# Nanobody variants against a DUF1579 domain-containing protein

The target was a DUF1579 domain-containing protein from Alkalilimnicola.

Target sequence: MTEKSNKPGDMPEWLLGAWRLQRAEPGVQILPGTGMEFRRDGKLCYRIPMEEEVHIFELEYEIEGDWLRTQHDPADHAQAVRFCLAEDGSLELDFNGTRAWFRREGLH

Starting nanobody, numbered sequentially along the chain: QVQLVESGGGLVQSGDSLRLSCTASGRTSSIYLMGWYRQAPGKRRELVADIYSDGSTKYADSVKGRFTISRDNTKDTVYLQMNSLKPEDTAVYYCNALTYNFPLLYWGKGTQVTVSS

A model of the two together, with the target as the first chain:
């Protein structure tokens, strides 16, 4: 546990900031070019590039151990996925057996 | 979680019509977008049509005027009406869904459409 400065849940400092999809396993796919930004205020911003436009969402997020929980107000559907920092520095998300890896924005 | 079940594929002749269906189940209120992609042998998967939660639609140029995507708001089901089918439309057609919570793209197992001359 690093620091308890927020509401329930330990938010690891390494998670903060912007991430971009590096690769994903077959099955449940995340759109190429998708970005995520985790903010200290508990907001998660997605950027989803579609063919002729970029869709931007803002979600609430919480961290509980190895679980990342998100919620969108109009839908009020909480969804939780396992997450970790992989050895190569990528953010690994596990969507019920299908994994995706995000690289930190600005890395070479 | 979201599960997608497709139906309606088959073997038809050029000029025929088919209607594909895809029913979503599970946590469907988080769905932002549903749509159809297709993949022919030796080619990559390509967009056919999308329908967004607000009812707006998008189509690939190759199917405009021939295909229509629609949604039954009461059943979490989308349809692809495919008219004036051509041999070039032969492919496995996959339903997909994109959700708000994570921009996860869920896929169905696909349904084969084969259009003979």
């Amino acid at each position: 546990m690093t620091e308890k400065s927020n509401k329930p849940g330990d938010m690891p400092e390494w998670l903060l900031g912007a991430w971009r999809l590096q690769r994903a396993e077959p099955g449940v796919q995340i759109l190429p070019g998708t970005g995520m930004e985790f903010r200290r205020d508990g907001k998660l911003c997605y950027r989803i590039p579609m063919e002729e436009e970029v869709h931007i969402f803002e979600l609430e997020y919480e961290i509980e151990g190895d679980w990342l929980r998100t919620q969108h107000d109009p839908a009020d559907h909480a969804q939780a996925v396992r997450f970790c920092l992989a050895e190569d520095g990528s953010l690994e998300l596990d969507f019920n057996g299908t994994r995706a890896w995000f690289r930190r924005e600005g890395l070479h | 979680q979201v599960q997608l079940v497709e139906s309606g594929g088959g073997l038809v002749q050029s000029g025929d019509s088919l209607r594909l269906s895809c029913t979503a189940s599970g946590r469907t209120s988080s769905i932002y977008l549903m749509g159809w992609y297709r993949q022919a042998p030796g080619k990559r998967r390509e967009l056919v049509a999308d329908i967004y939660s607000d009812g707006s639609t998008k189509y690939a140029d190759s199917v405009k005027g021939r295909f229509t995507i629609s949604r039954d708001n009461t059943k979490d089901t989308v349809y692809l009406q495919m008219n004036s089918l051509k041999p070039e439309d032969t492919a496995v057609y996959y339903c997909n869904a994109l959700t708000y919570n994570f921009p996860l793209l869920y896929w169905g197992k696909g349904t084969q459409v084969t259009v003979s001359s």

All structures were predicted, and every gain, loss or tie in binding was computed rather than measured.

## CDR3

The first variant combined F102P and L104F in the nanobody's CDR3. Neither old residue had known contacts, since the starting design could not be placed reliably on the target. The variant was a far better predicted binder and became the baseline. P102 rested on target F95, and F104 lay against target V28, Q29, I30 and F95. Proline may have stiffened the loop while the phenyl ring covered a largely hydrophobic patch, but their contributions could not be separated.

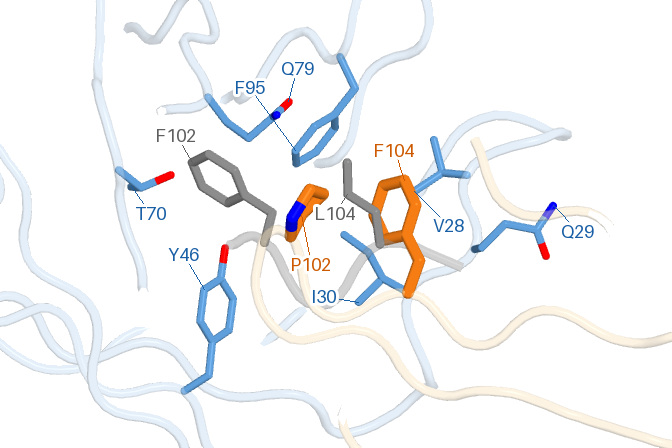
F102P and L104F near target V28, Q29, I30 and F95, with old side chains gray, new ones orange and target residues blue. Each close-up shows one of several predicted models, with close polar atoms joined by dashes; the text goes by what most predictions agree on, which may be fewer bonds.

Next, F104G removed that ring, and Y106D replaced a tyrosine that lay against target Q29. Together they made a poorer predicted binder. G104 only grazed target Q29 and I48, D106 found no lasting partner, and the nanobody shifted so that its Y32 and Y52 left target H55. Lost aromatic packing was a plausible cause.

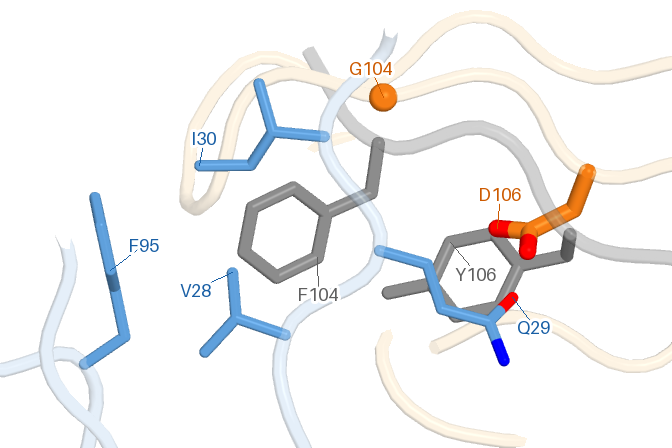
F104G and Y106D beside target V28, Q29, I30 and F95.

N101D and P103T changed the middle of the loop. N101 had touched target L59, T70 and Q79, hydrogen-bonding to both the side chain and backbone of T70, while P103 had nestled against target Y46, I48 and F57. The result was a far poorer predicted binder, with no dependable pose. Aspartate lacks the amide's hydrogen-bond donor, and threonine brings a hydroxyl to a hydrophobic site, so either could have been responsible.

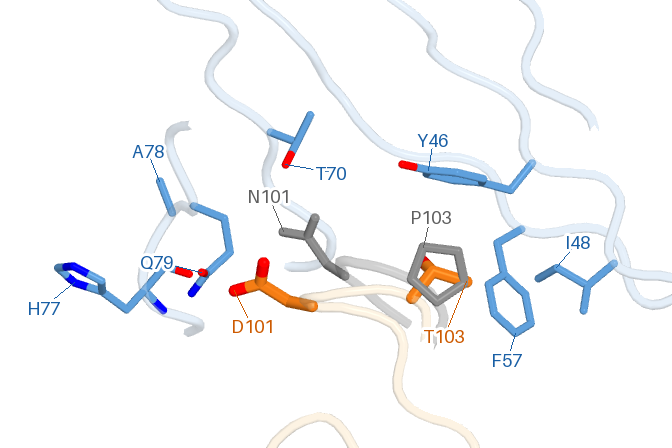
N101D and P103T laid onto the baseline pose, near target Y46, I48, F57, T70 and Q79.

## CDR1, CDR2 and their neighbors

In CDR1, Y32Q replaced a tyrosine that hydrogen-bonded to target H55 and packed against both H55 and F57. This variant was a much poorer predicted binder, and its position on the target was unresolved. Glutamine can still form hydrogen bonds, which suggested that the missing ring mattered.

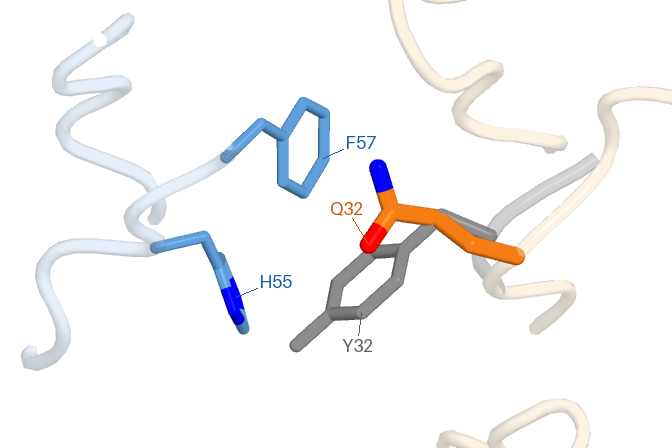
Y32Q laid onto the baseline pose, beside target H55 and F57.

L33V shortened a CDR1 residue that touched target M50, and it was paired with F104L at the patch formed by target V28, Q29, I30 and F95. The pair gave a poorer predicted binder. L104 no longer reached F95, and V33 met target H55 instead of M50. In the shifted pose, nanobody N101 lost its hydrogen bond to the target T70 backbone, and nanobody D50 came close to the like-charged target E53. Both smaller side chains may have fitted less well.

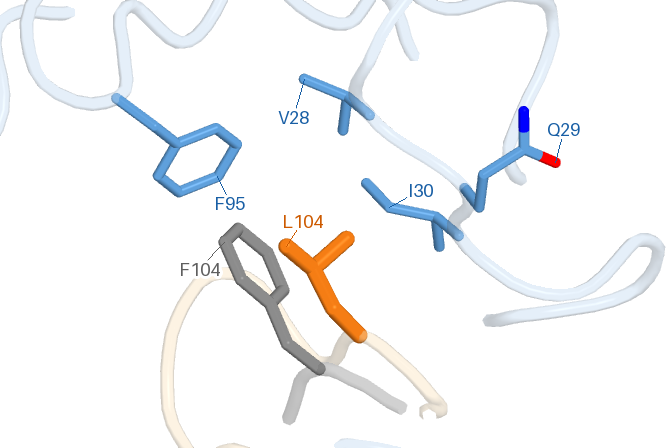
F104L beside target V28, Q29, I30 and F95.

Y52F removed the hydroxyl from a CDR2 tyrosine that leaned on target H55. Predicted binding was essentially unchanged, and the baseline kept Y52. Phenylalanine made the same contact, so the hydroxyl appeared to contribute little.

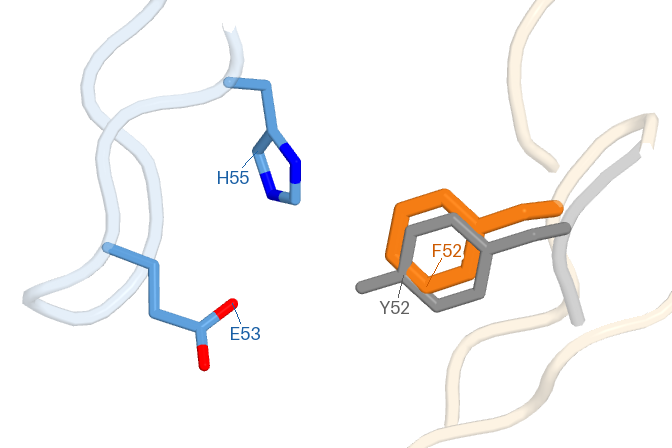
Y52F beside target E53 and H55.

## The flanks of CDR3 and CDR1

L105N altered a CDR3 leucine that packed against target L31 and shared a backbone hydrogen bond with target Q29. It produced a far poorer predicted binder. N105 lost both interactions and touched target M50 instead, while the nanobody moved and its Y32 and Y52 came off target H55. A small polar amide probably covered L31 too poorly to hold this stretch of backbone in place.

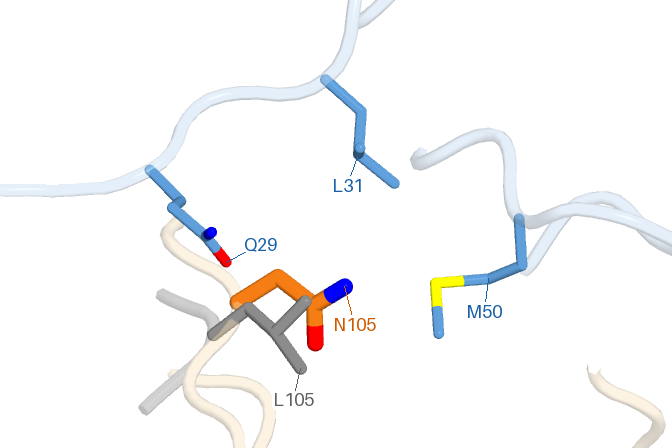
L105N beside target Q29, L31 and M50.

R27E and P103E introduced acids in CDR1 and CDR3. R27 had only brushed target H77 and Q79, whereas P103 had sat against target Y46, I48 and F57. A far poorer predicted binder resulted, and no reliable complex emerged. Putting a carboxylate among hydrophobic residues at 103 seemed the likelier problem, although the charge reversal at 27 was never tested alone.

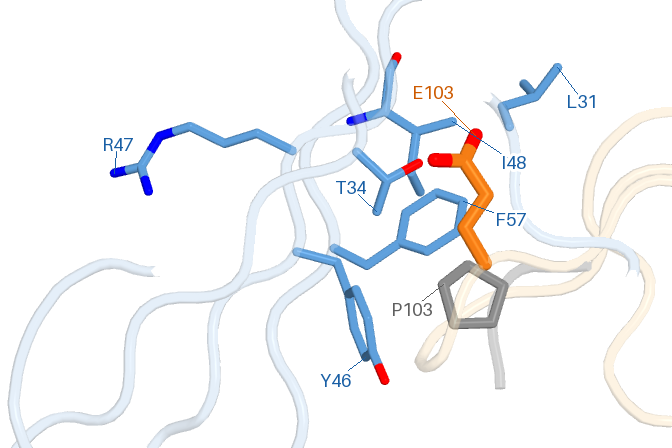
P103E laid onto the baseline pose, near target Y46, I48 and F57.

Y32I placed a branched hydrocarbon where tyrosine had contacted target H55 and F57. The variant was a much poorer predicted binder and could not be docked with confidence. Taken with Y32Q, this implied that neither polarity nor hydrophobicity alone was enough, and that the site suited a flat aromatic ring.

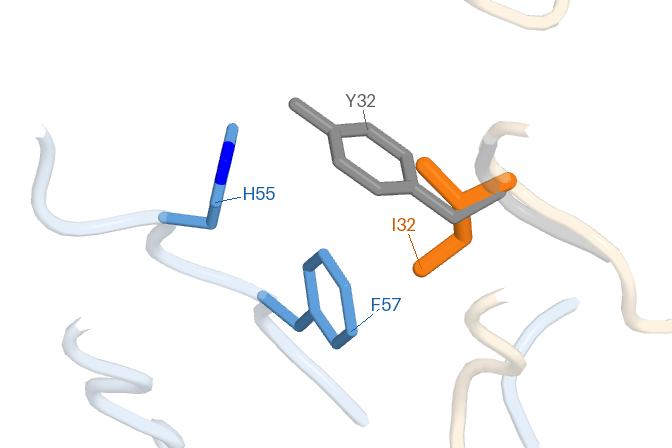
Y32I laid onto the baseline pose, beside target H55 and F57.

Y106L exchanged the CDR3 ring lying on target Q29 for an aliphatic side chain. This made the nanobody a poorer predicted binder. L106 still touched Q29, but the pose moved, and nanobody N101 lost its packing on target L59 and T70 along with its bond to the T70 backbone. Tyrosine may have helped orient the loop, though the local contact did not explain how.

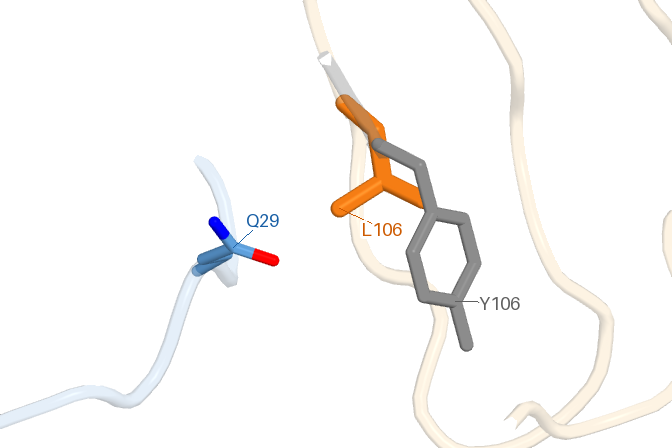
Y106L beside target Q29.

## Along the CDR3 loop

N101Q lengthened the amide that hydrogen-bonded to target T70 and touched target L59 and Q79. Predicted binding was far poorer. Q101 kept the hydrogen bonds but lost L59. More tellingly, nanobody P103 left target Y46, I48 and F57, and nanobody F104 moved onto target T34, Y46 and I48. The extra methylene apparently preserved the polar contacts at the cost of rearranging the loop.

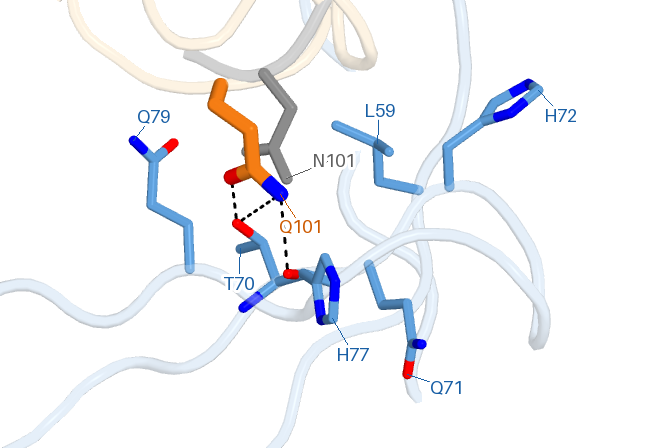
N101Q near target L59, T70, H72 and Q79.

P103G removed the proline ring from its place against target Y46, I48 and F57. On its own, this mutation gave a far poorer predicted binder with no settled pose. Glycine offers no side chain to pack and frees the backbone, so proline probably supplied both hydrophobic contact and loop shape. That reading also fitted the variants carrying threonine or glutamate here.

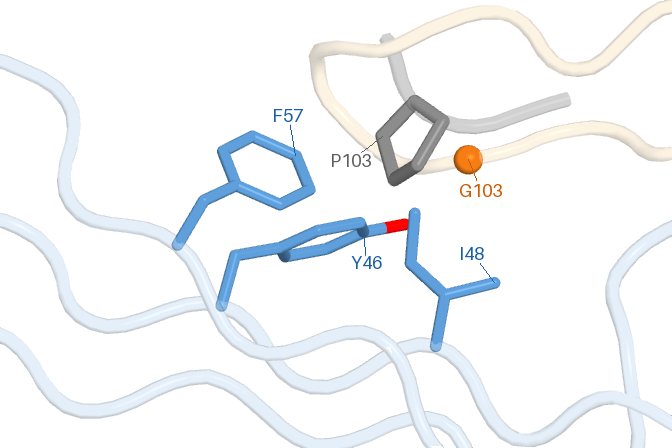
P103G beside target Y46, I48 and F57.

L105H put an imidazole in place of the leucine that touched target L31 and paired with the backbone of target Q29. The variant was about as good a predicted binder as the baseline, which retained L105. H105 preserved both interactions and also reached target M50, although nanobody Y32 lost its hydrogen bond to target H55. Unlike asparagine, histidine seemed to offer enough surface to cover L31.

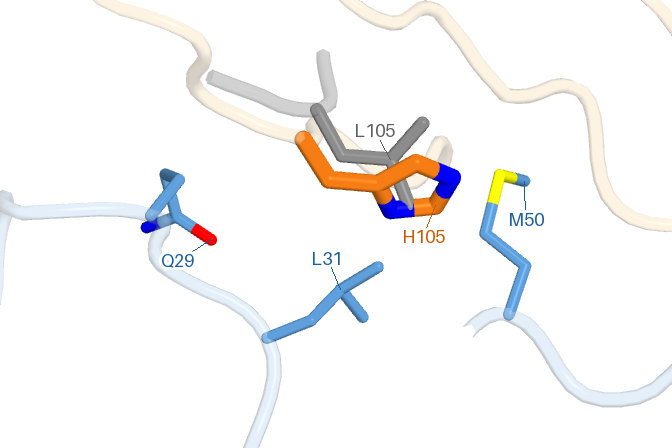
L105H beside target Q29, L31 and M50.

L33F enlarged the CDR1 residue touching target M50, while P102R replaced the proline resting on target F95. The combination was a far poorer predicted binder, and its placement was uncertain. Phenylalanine may have crowded the interface, or the flexible, charged arginine may have disrupted the CDR3 turn.

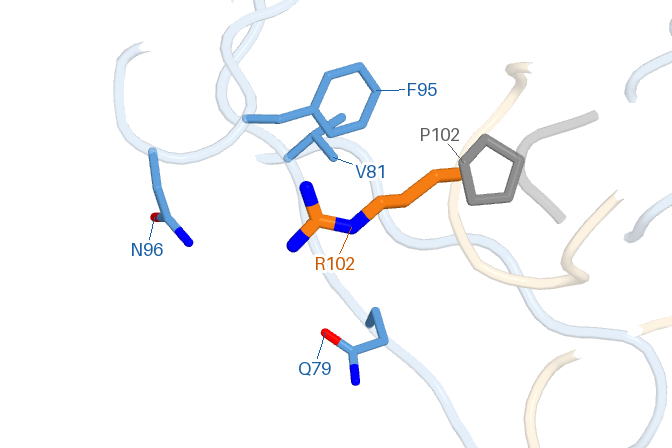
P102R near target Q79, V81, F95 and N96.

## The target surface around H55

L98I changed the branching of a CDR3 leucine that packed against target I48 and F57. The isomer was a poorer predicted binder. I98 kept I48 but traded F57 for target H55, and nanobody P103 lost touch with I48. Since hydrophobicity hardly changed, side-chain shape was the likely cause.

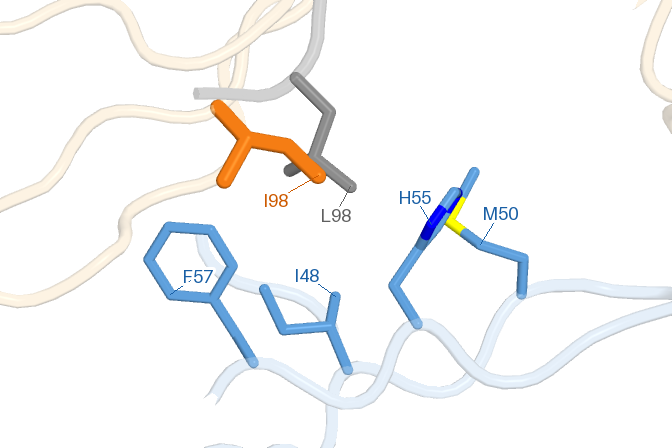
L98I beside target I48, M50, H55 and F57.

Y52K put a positive charge in CDR2, where tyrosine had leaned on target H55. This variant was a far better predicted binder and became the baseline. K52 gave up the H55 contact and formed a salt bridge with target E53. Because tyrosine and phenylalanine had performed alike, pairing with the nearby acid seemed more valuable than either ring's packing.

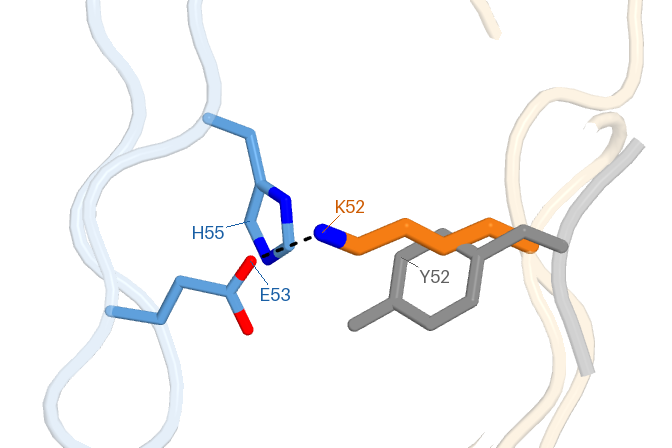
Y52K beside target E53 and H55.

## The resulting interface

The best design carried F102P, L104F and Y52K. It was a far better predicted binder than the start, and its interface was modelled with confidence.

Final sequence: QVQLVESGGGLVQSGDSLRLSCTASGRTSSIYLMGWYRQAPGKRRELVADIKSDGSTKYADSVKGRFTISRDNTKDTVYLQMNSLKPEDTAVYYCNALTYNPPFLYWGKGTQVTVSS

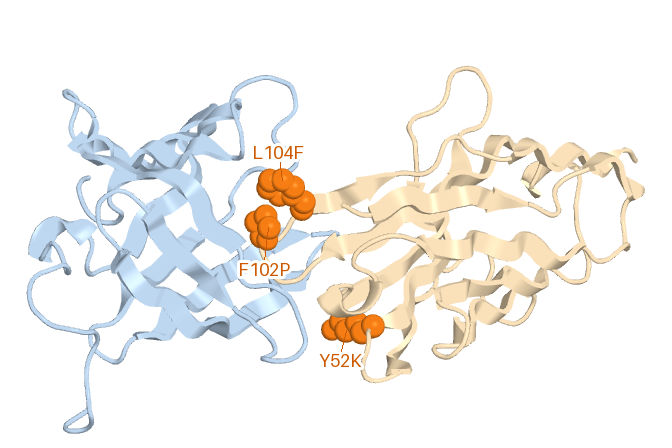
The final complex, with the target pale blue, the nanobody pale orange and side chains differing from the start shown as orange spheres.

The predictions favored a closely fitted CDR3 on the target's hydrophobic surface. Nanobody P103 sat against target Y46, I48 and F57, with L98 also on F57. Nanobody P102 and F104 covered target F95, and F104 extended over the target's V28 to I30 loop, although support for these two came only from combined mutations. Position 105 accepted leucine or histidine against target L31, keeping its backbone bonded to target Q29, and tyrosine was preferred at 106. Position 101 called for asparagine's short amide at target T70.

Outside CDR3, the predictions favored tyrosine at 32 against target H55 and F57, and lysine at 52 facing the target's acidic edge. In the final model, nanobody K52 and K58 both formed salt bridges with target E53, while framework Y37 and L47 met target E51.

The changes to avoid, by these predictions, were removing the ring at 32 or 106, replacing proline at 103, and putting asparagine at 105. Even the conservative N101Q and L98I were disfavored, suggesting that this target selects for side-chain length and branching as well as chemistry.